A Nanobody Against an Acidic Site on a Candida glabrata Protein

A protein surface that mixes carboxylates with aliphatic side chains sets a binder two tasks at once. The hydrocarbon favors being covered, while the charged groups resist losing their water unless they are offered other partners. The target here, a protein sequence encoded on chromosome M of Candida glabrata (Nakaseomyces) strain CBS138, presented such a surface where a helix met a pair of strands. All structures and binding effects described here were computational predictions, and none was measured experimentally.

Target sequence: MLSSKLQELLPGSVGVMTFDSNNNLVLADGVAKDKVNDIPELSEVQCNAEGVAVLENGDYIVHVCKKDGNTLVVYTGK

Starting nanobody sequence: QVQLQESGGGLVQAGGSLRLSCAASGITVSRVASAWYRQTPGKQRERIAIIFSKGFKAYVDSVKGRFTISRDDAKNTMYLQMNSLIPEDTAVYYCNLIERGDSGNREFWGRGTQVTVSS

Modelled complex:
Amino acid sequence: MLSSKLQELLPGSVGVMTFDSNNNLVLADGVAKDKVNDIPELSEVQCNAEGVAVLENGDYIVHVCKKDGNTLVVYTGK
Amino acid sequence: QVQLQESGGGLVQAGGSLRLSCAASGITVSRVASAWYRQTPGKQRERIAIIFSKGFKAYVDSVKGRFTISRDDAKNTMYLQMNSLIPEDTAVYYCNLIERGDSGNREFWGRGTQVTVSS
């Protein structure tokens, strides 16, 4: 049920996932369902002072936001 | 034994291009995180581009749109394509590989290659 609401909050995204400070998956939706194995690398991404990083991967722009020990990852098209 | 060999540095006029190469032996580039750093005298070494084993790429703002990190798995080589060079890009450029292990990460560094951009 949360996936539909997250898609409404993140229009234009094609995938989203969140994981905690121990790399446990909390939520995955869209293309992110097939990318859970990326969590160890995404956990090591260095974010700016605001807790944000922007990466490229294949056909996607990958937005990483870290806050309060949780990581939000949003996939958009290039 | 891991060895990294940088090449492609040199003198170039502003607006020009260079391609840096980091050829690796003793370590598989596609299985590690690989980065380019640069350093000017009197400043700390700055990571400007990184490519992760799963292909994620990130850049600092000062090089976004001008520099492209890539790798060729068949040649076990990482590259930095540097376009639209400006004098502020003048630095020693180092390749860096990070191998993840159970006991912690191991870092490997090249000797560095000088890039000088003249106006």

Residues were numbered sequentially along each chain, without an antibody numbering scheme. The starting nanobody engaged the site mainly through CDR2. Its Phe56 lay among Asp38, Leu42, Leu55, Asn57 and Val62 of the target, and its Phe52 rested against target Glu41 and Val45. Binder Ser53 and Lys54 hydrogen-bonded to that same glutamate. Along the target strand, binder Lys57 paired its backbone with that of Glu56, and binder Ala58 touched Leu55. From CDR3, Arg100 formed a salt bridge with target Glu44. Each variant was made from the best design so far, called the working design, and judged against it.

The first variant combined Gly55→Val with Arg100→Thr, and its predicted binding outcome was a large loss. Binder Gly55 had only grazed target Glu56 and Asn57, whereas Arg100 had supplied a countercharge for target Glu44. The variant could not be placed reliably on the target. Threonine could not have kept the salt bridge, and a branched valine may have strained the CDR2 turn, but the two effects could not be separated.

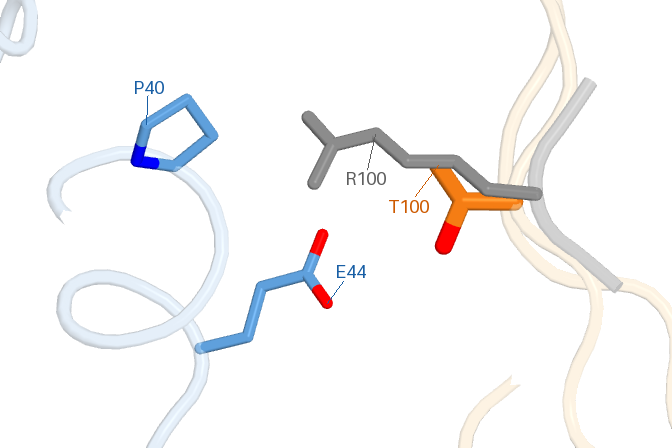
Arg100→Thr is overlaid on the earlier design's pose, with the old side chain in gray, the new one in orange, and target Pro40 and Glu44 in blue. Here and below, any dashes link polar atoms that lie close in one sampled model; the discussion ignores those that don't recur across predictions.

The Gly55→Phe, Arg100→Lys mutant looked, in the prediction, like a long step backward. It too lacked a dependable binding geometry, although lysine preserved the positive charge that had faced target Glu44. Suspicion therefore fell on the bulky ring replacing the binder's glycine, though the shorter reach of lysine could also have mattered.

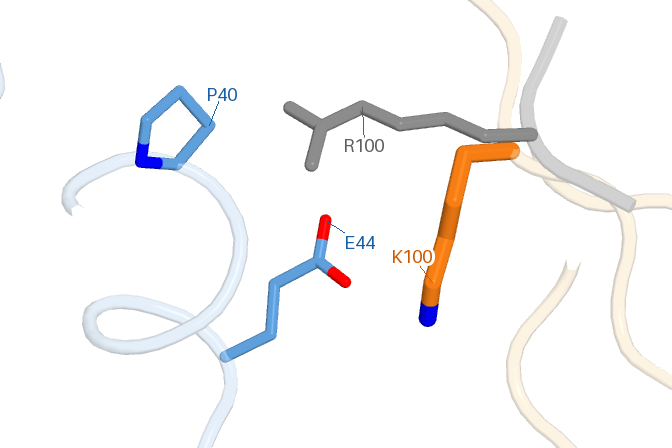
Arg100→Lys is overlaid on the earlier design's pose beside target Pro40 and Glu44.

Per the model, binding after Asn105→Tyr moved downward relative to the working design. Neither the amide nor the larger phenol at this CDR3 position made lasting contact with the target, so the contacts did not explain the decline.

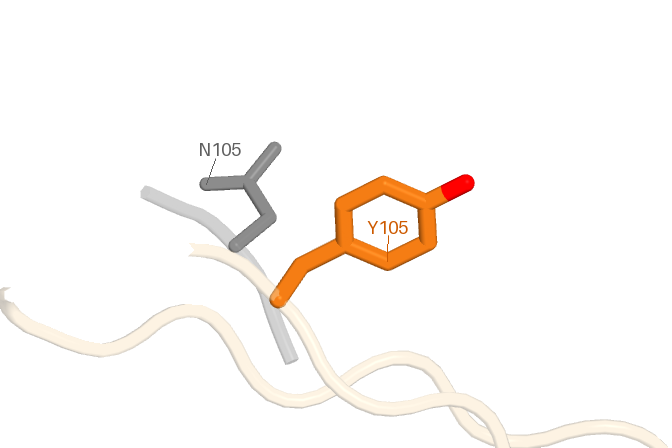
Asn105→Tyr is shown with no target residue near enough to draw.

Lys54→Leu with Arg100→Lys amounted to a severe downgrade in predicted binding. Binder Lys54 had lain against target Asp38 and Glu41, and no trustworthy complex emerged after the change. Leucine offered hydrocarbon like that of the lysine stem but lacked the terminal ammonium group, a plausible disadvantage beside two carboxylates. The second mutation again prevented a clean assignment.

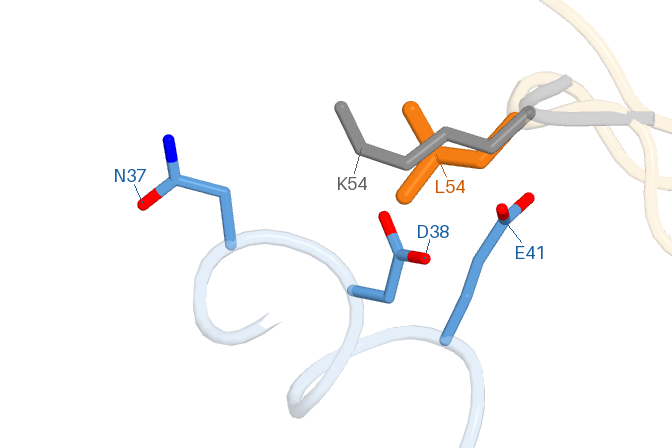
Lys54→Leu is shown with target Asn37, Asp38 and Glu41.

For Phe56→Val with Tyr59→Asn, the computed outcome was a heavy loss. Binder Phe56 had stretched from the target's helix to its strands, while binder Tyr59 had merely brushed target Glu56. With both rings gone, the nanobody's position became uncertain. Valine was probably too short to cover target Leu42, Leu55 and Val62, although the tyrosine replacement may have shared the blame.

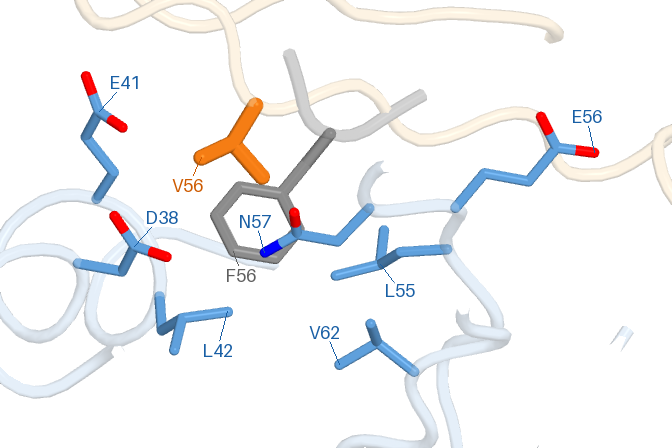
Phe56→Val is shown among target residues including Leu42, Leu55 and Val62.

The Ser53→Tyr mutant looked like a major setback for modelled binding. The binder's serine had held target Glu41 through both its backbone and its hydroxyl, and the variant found no convincing pose. Tyrosine also carried a hydroxyl, but at the far end of a ring that was presumably too large for this close approach to the helix.

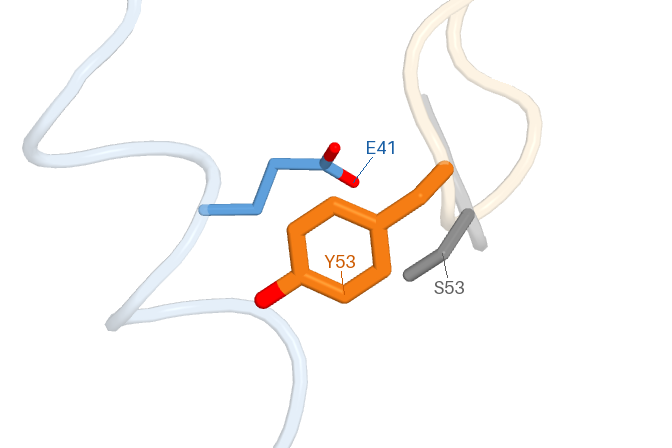
Ser53→Tyr is shown beside target Glu41.

After Ser53→Pro and Gly55→Asp, predicted binding moved upward, and both mutations entered the working design. Proline, lacking both a hydroxyl and a backbone NH, gave up the serine's hydrogen bonds and only skimmed target Glu41. In exchange, the backbone of binder Asp55 hydrogen-bonded to target Asn57, and binder Phe56 extended its contacts to Glu41. Proline restricts a backbone and aspartate is well suited to turns, so the pair may have settled the loop into a better-fitting shape. Neither could be credited alone.

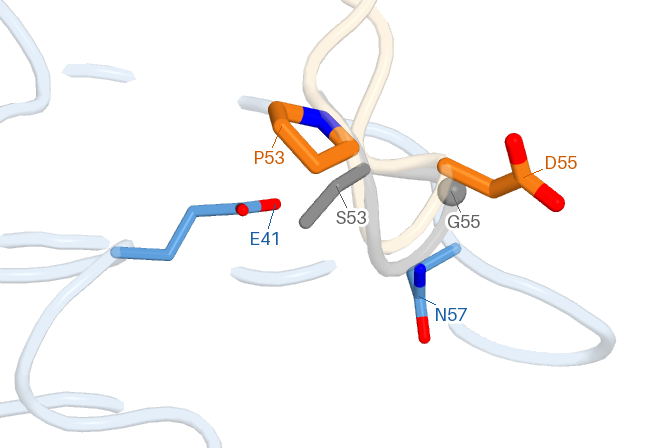
Ser53→Pro and Gly55→Asp are shown with target Glu41 and Asn57.

Pro53→Thr with Asp55→Gly was best read as a downgrade to expected binding. Threonine restored the serine-like hydrogen bonds to target Glu41, but the bond from binder position 55 to target Asn57 disappeared, as did the contact of binder Phe56 with Glu41. This near reversal suggested that the seating of the whole loop mattered more than hydrogen bonding at position 53.

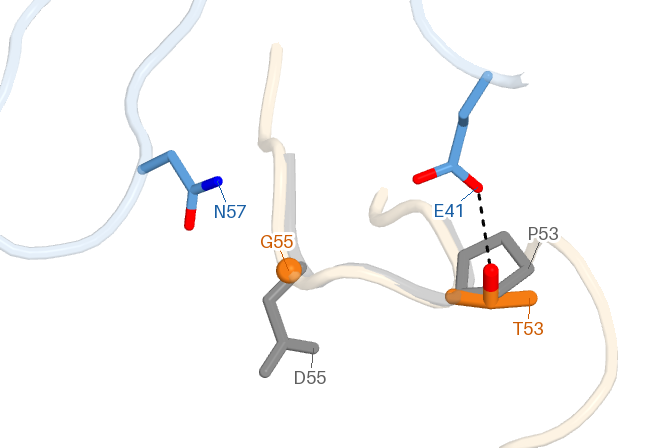
Pro53→Thr and Asp55→Gly are shown with target Glu41 and Asn57.

Asn105→Tyr was then made in the new working design, and the predicted outcome was a large loss. The position still had no steady contact with the target, but binder Arg100 no longer packed against target Glu44. An indirect disturbance of CDR3 was possible, though the contacts hardly accounted for the size of the effect.

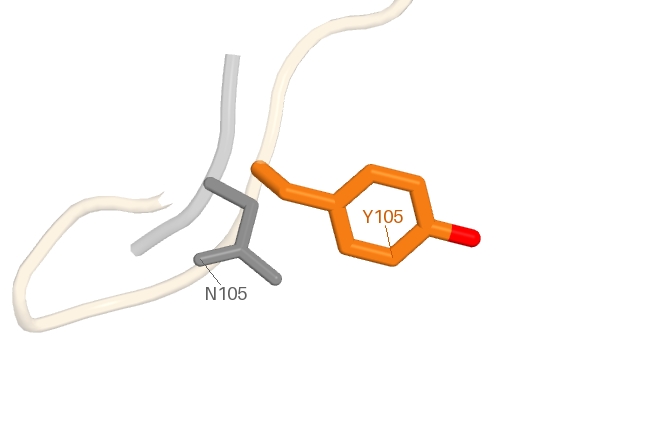
Asn105→Tyr appears without any target residue in drawing range.

The Phe52→Pro mutant looked like a sharp step backward in the model. In the working design, the binder's ring had leaned on target Glu41 and Leu55, and without it no reliable complex was obtained. Proline removed the aromatic surface and put a second constrained residue directly before Pro53, either of which could have spoiled the fit.

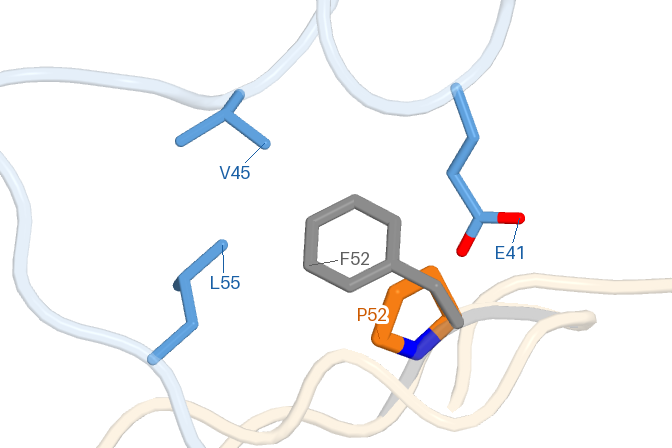
Phe52→Pro is shown with target Glu41, Val45 and Leu55.

With Asp55→Thr and Phe56→Ser, computed binding moved steeply downward. Binder Asp55 had bonded to target Asn57 and Phe56 had covered the target's aliphatic patch, but the new residues could not be located with confidence. A small, polar serine was a poor chemical match for that patch, in line with the earlier variant bearing Val56. Here too, the accompanying mutation may have contributed.

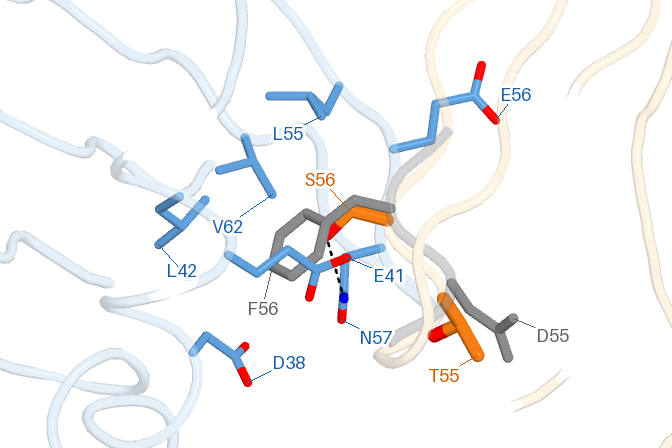
Asp55→Thr and Phe56→Ser are shown among target residues including Leu42, Leu55, Asn57 and Val62.

Lys54→Phe with Phe56→Tyr counted as a major downgrade to predicted binding, and left the pose unresolved. The first mutation removed the binder's positive charge beside target Asp38 and Glu41. The second kept the ring that had faced target Leu42, Leu55 and Val62, but added a hydroxyl that may have lacked room or a polar partner. Either could have been responsible.

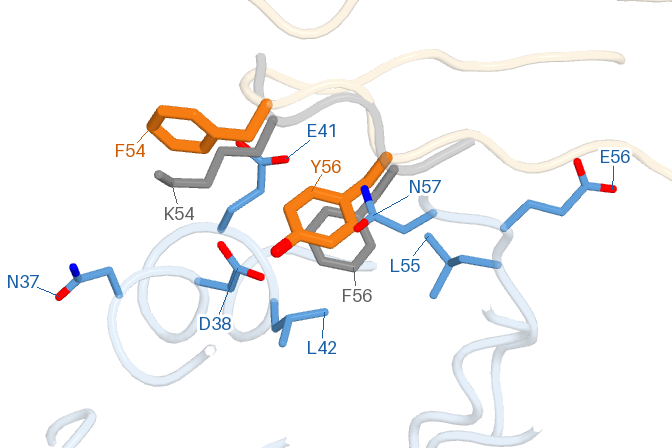
Lys54→Phe and Phe56→Tyr are overlaid on the earlier design's pose, near target residues including Asp38, Glu41, Leu42 and Leu55.

The modelled binding outcome for Asp55→Val alone was a loss. The hydrogen bond to target Asn57 survived, since it came from the binder's backbone, so the contacts offered no direct explanation. A β-branched, nonpolar side chain may simply have suited this turn less well than aspartate.

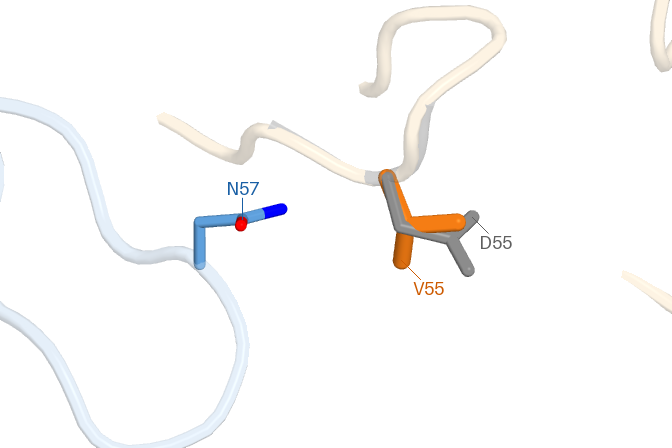
Asp55→Val is shown beside target Asn57.

The Phe52→Tyr mutant looked like a large improvement in predicted binding and became the working design. The ring kept its contacts with target Glu41 and Leu55, added one with Val45, and now hydrogen-bonded to the backbone of target Gln46. Arg47 of the binder's framework also gained a hydrogen bond to Gln46. The added hydroxyl apparently anchored the ring to the loop following the target helix, at no cost in packing.

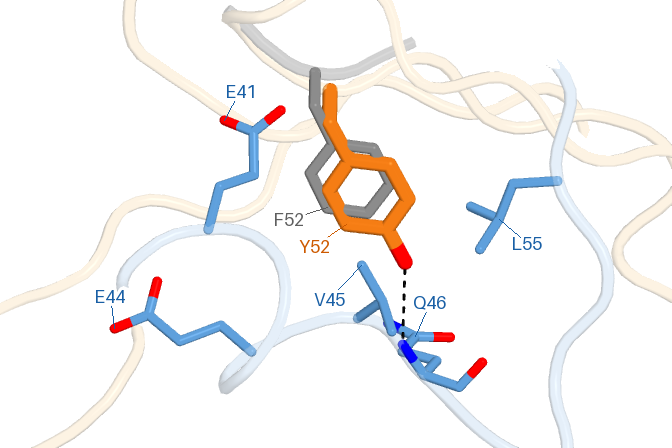
Phe52→Tyr is shown with target Glu41, Glu44, Val45, Gln46 and Leu55.

Per the model, binding after Arg100→Lys moved neither clearly up nor down, and arginine was retained. Lysine preserved both the packing and the salt bridge with target Glu44, although a salt bridge that binder Lys54 had by then formed with target Asp38 was lost. Either cation seemed adequate at position 100. This pointed to the CDR2 mutations as the likelier culprits in the earlier variants carrying Lys100, though those had a different background.

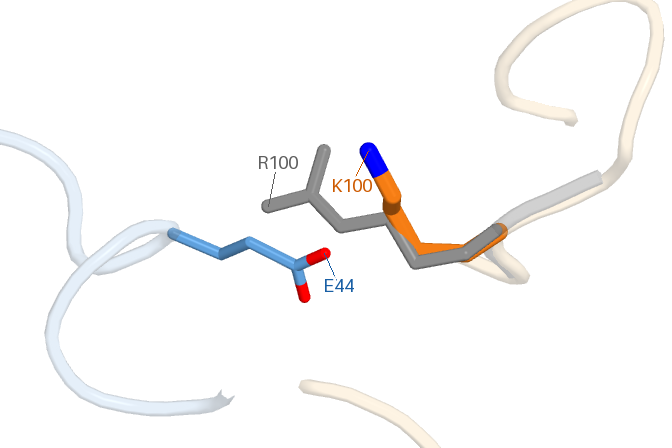
Arg100→Lys is shown beside target Glu44.

Tyr52→Arg amounted to a downgrade in expected binding. Arginine formed a salt bridge with target Glu41 and still touched Val45, but gave up the contact with Leu55 and the bond to the Gln46 backbone. Binder Arg47 also released Gln46, and binder Lys54 lost its packing and backbone bond to Glu41. Even on this acidic surface, a new ion pair apparently could not repay the loss of a well-fitted ring and the contacts around it.

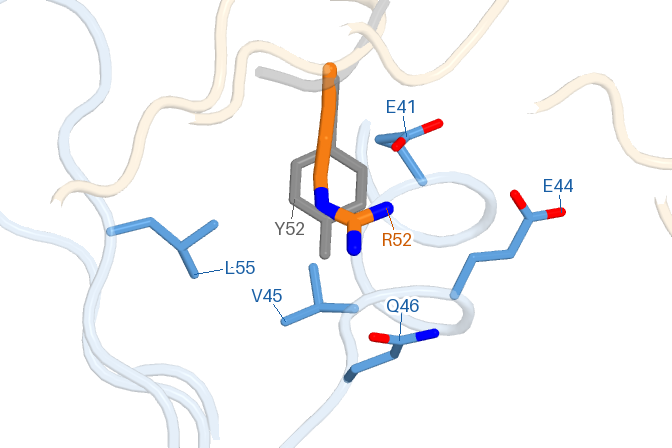
Tyr52→Arg is shown with target Glu41, Glu44, Val45, Gln46 and Leu55.

When Lys54→Leu and Arg100→Lys were paired in this working design, the predicted outcome was a large loss. Binder Leu54 kept the packing against target Asp38 and Glu41 and the backbone bonds to Glu41 and Asn57, but could not form the salt bridge to Asp38. Binder Lys100 still paired with target Glu44, while binder Tyr59 slipped off target Glu56. Because Arg100→Lys alone had been about neutral, the leucine was the probable cause. That neutral variant had also lacked the Asp38 bridge, however, so a positive charge near the acidic helix may have mattered more than any one ion pair.

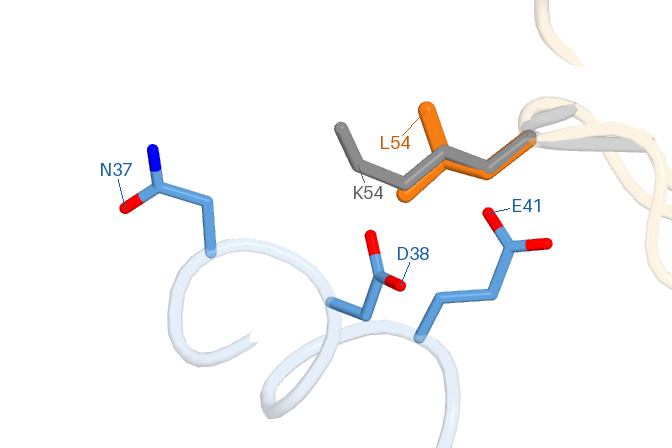
Lys54→Leu is shown against target Asn37, Asp38 and Glu41.

The best design overall carried Phe52→Tyr, Ser53→Pro and Gly55→Asp. It was predicted to bind far better than the starting nanobody, and its interface was modelled with confidence.

Final nanobody sequence: QVQLQESGGGLVQAGGSLRLSCAASGITVSRVASAWYRQTPGKQRERIAIIYPKDFKAYVDSVKGRFTISRDDAKNTMYLQMNSLIPEDTAVYYCNLIERGDSGNREFWGRGTQVTVSS

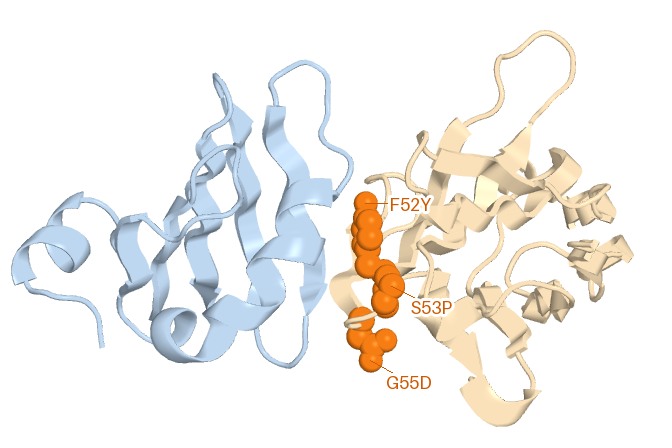
The whole final complex is shown with the target in pale blue, the binder in pale orange, and side chains that differ from the start as orange spheres.

The predictions favored a binder that presented two aromatic rings from CDR2: phenylalanine at position 56, over target Leu42, Leu55 and Val62, and tyrosine at position 52, within hydrogen-bonding reach of the target's Gln46 backbone. They also favored cations facing the acidic helix, with lysine at 54 near target Asp38 and Glu41, and either arginine or lysine at 100 opposite target Glu44. Proline at 53 and aspartate at 55 were preferred as a pair, in a loop whose backbone bonded to target Glu41, Glu56 and Asn57.

The predictions disfavored proline or arginine at binder position 52, tyrosine at 53 or 105, and valine at 55. Variants that put a hydrophobic residue at 54 or replaced Phe56 also fared badly, though each carried a second mutation. Added polar contacts were favored when the aromatic packing was preserved, and disfavored when they came at its expense.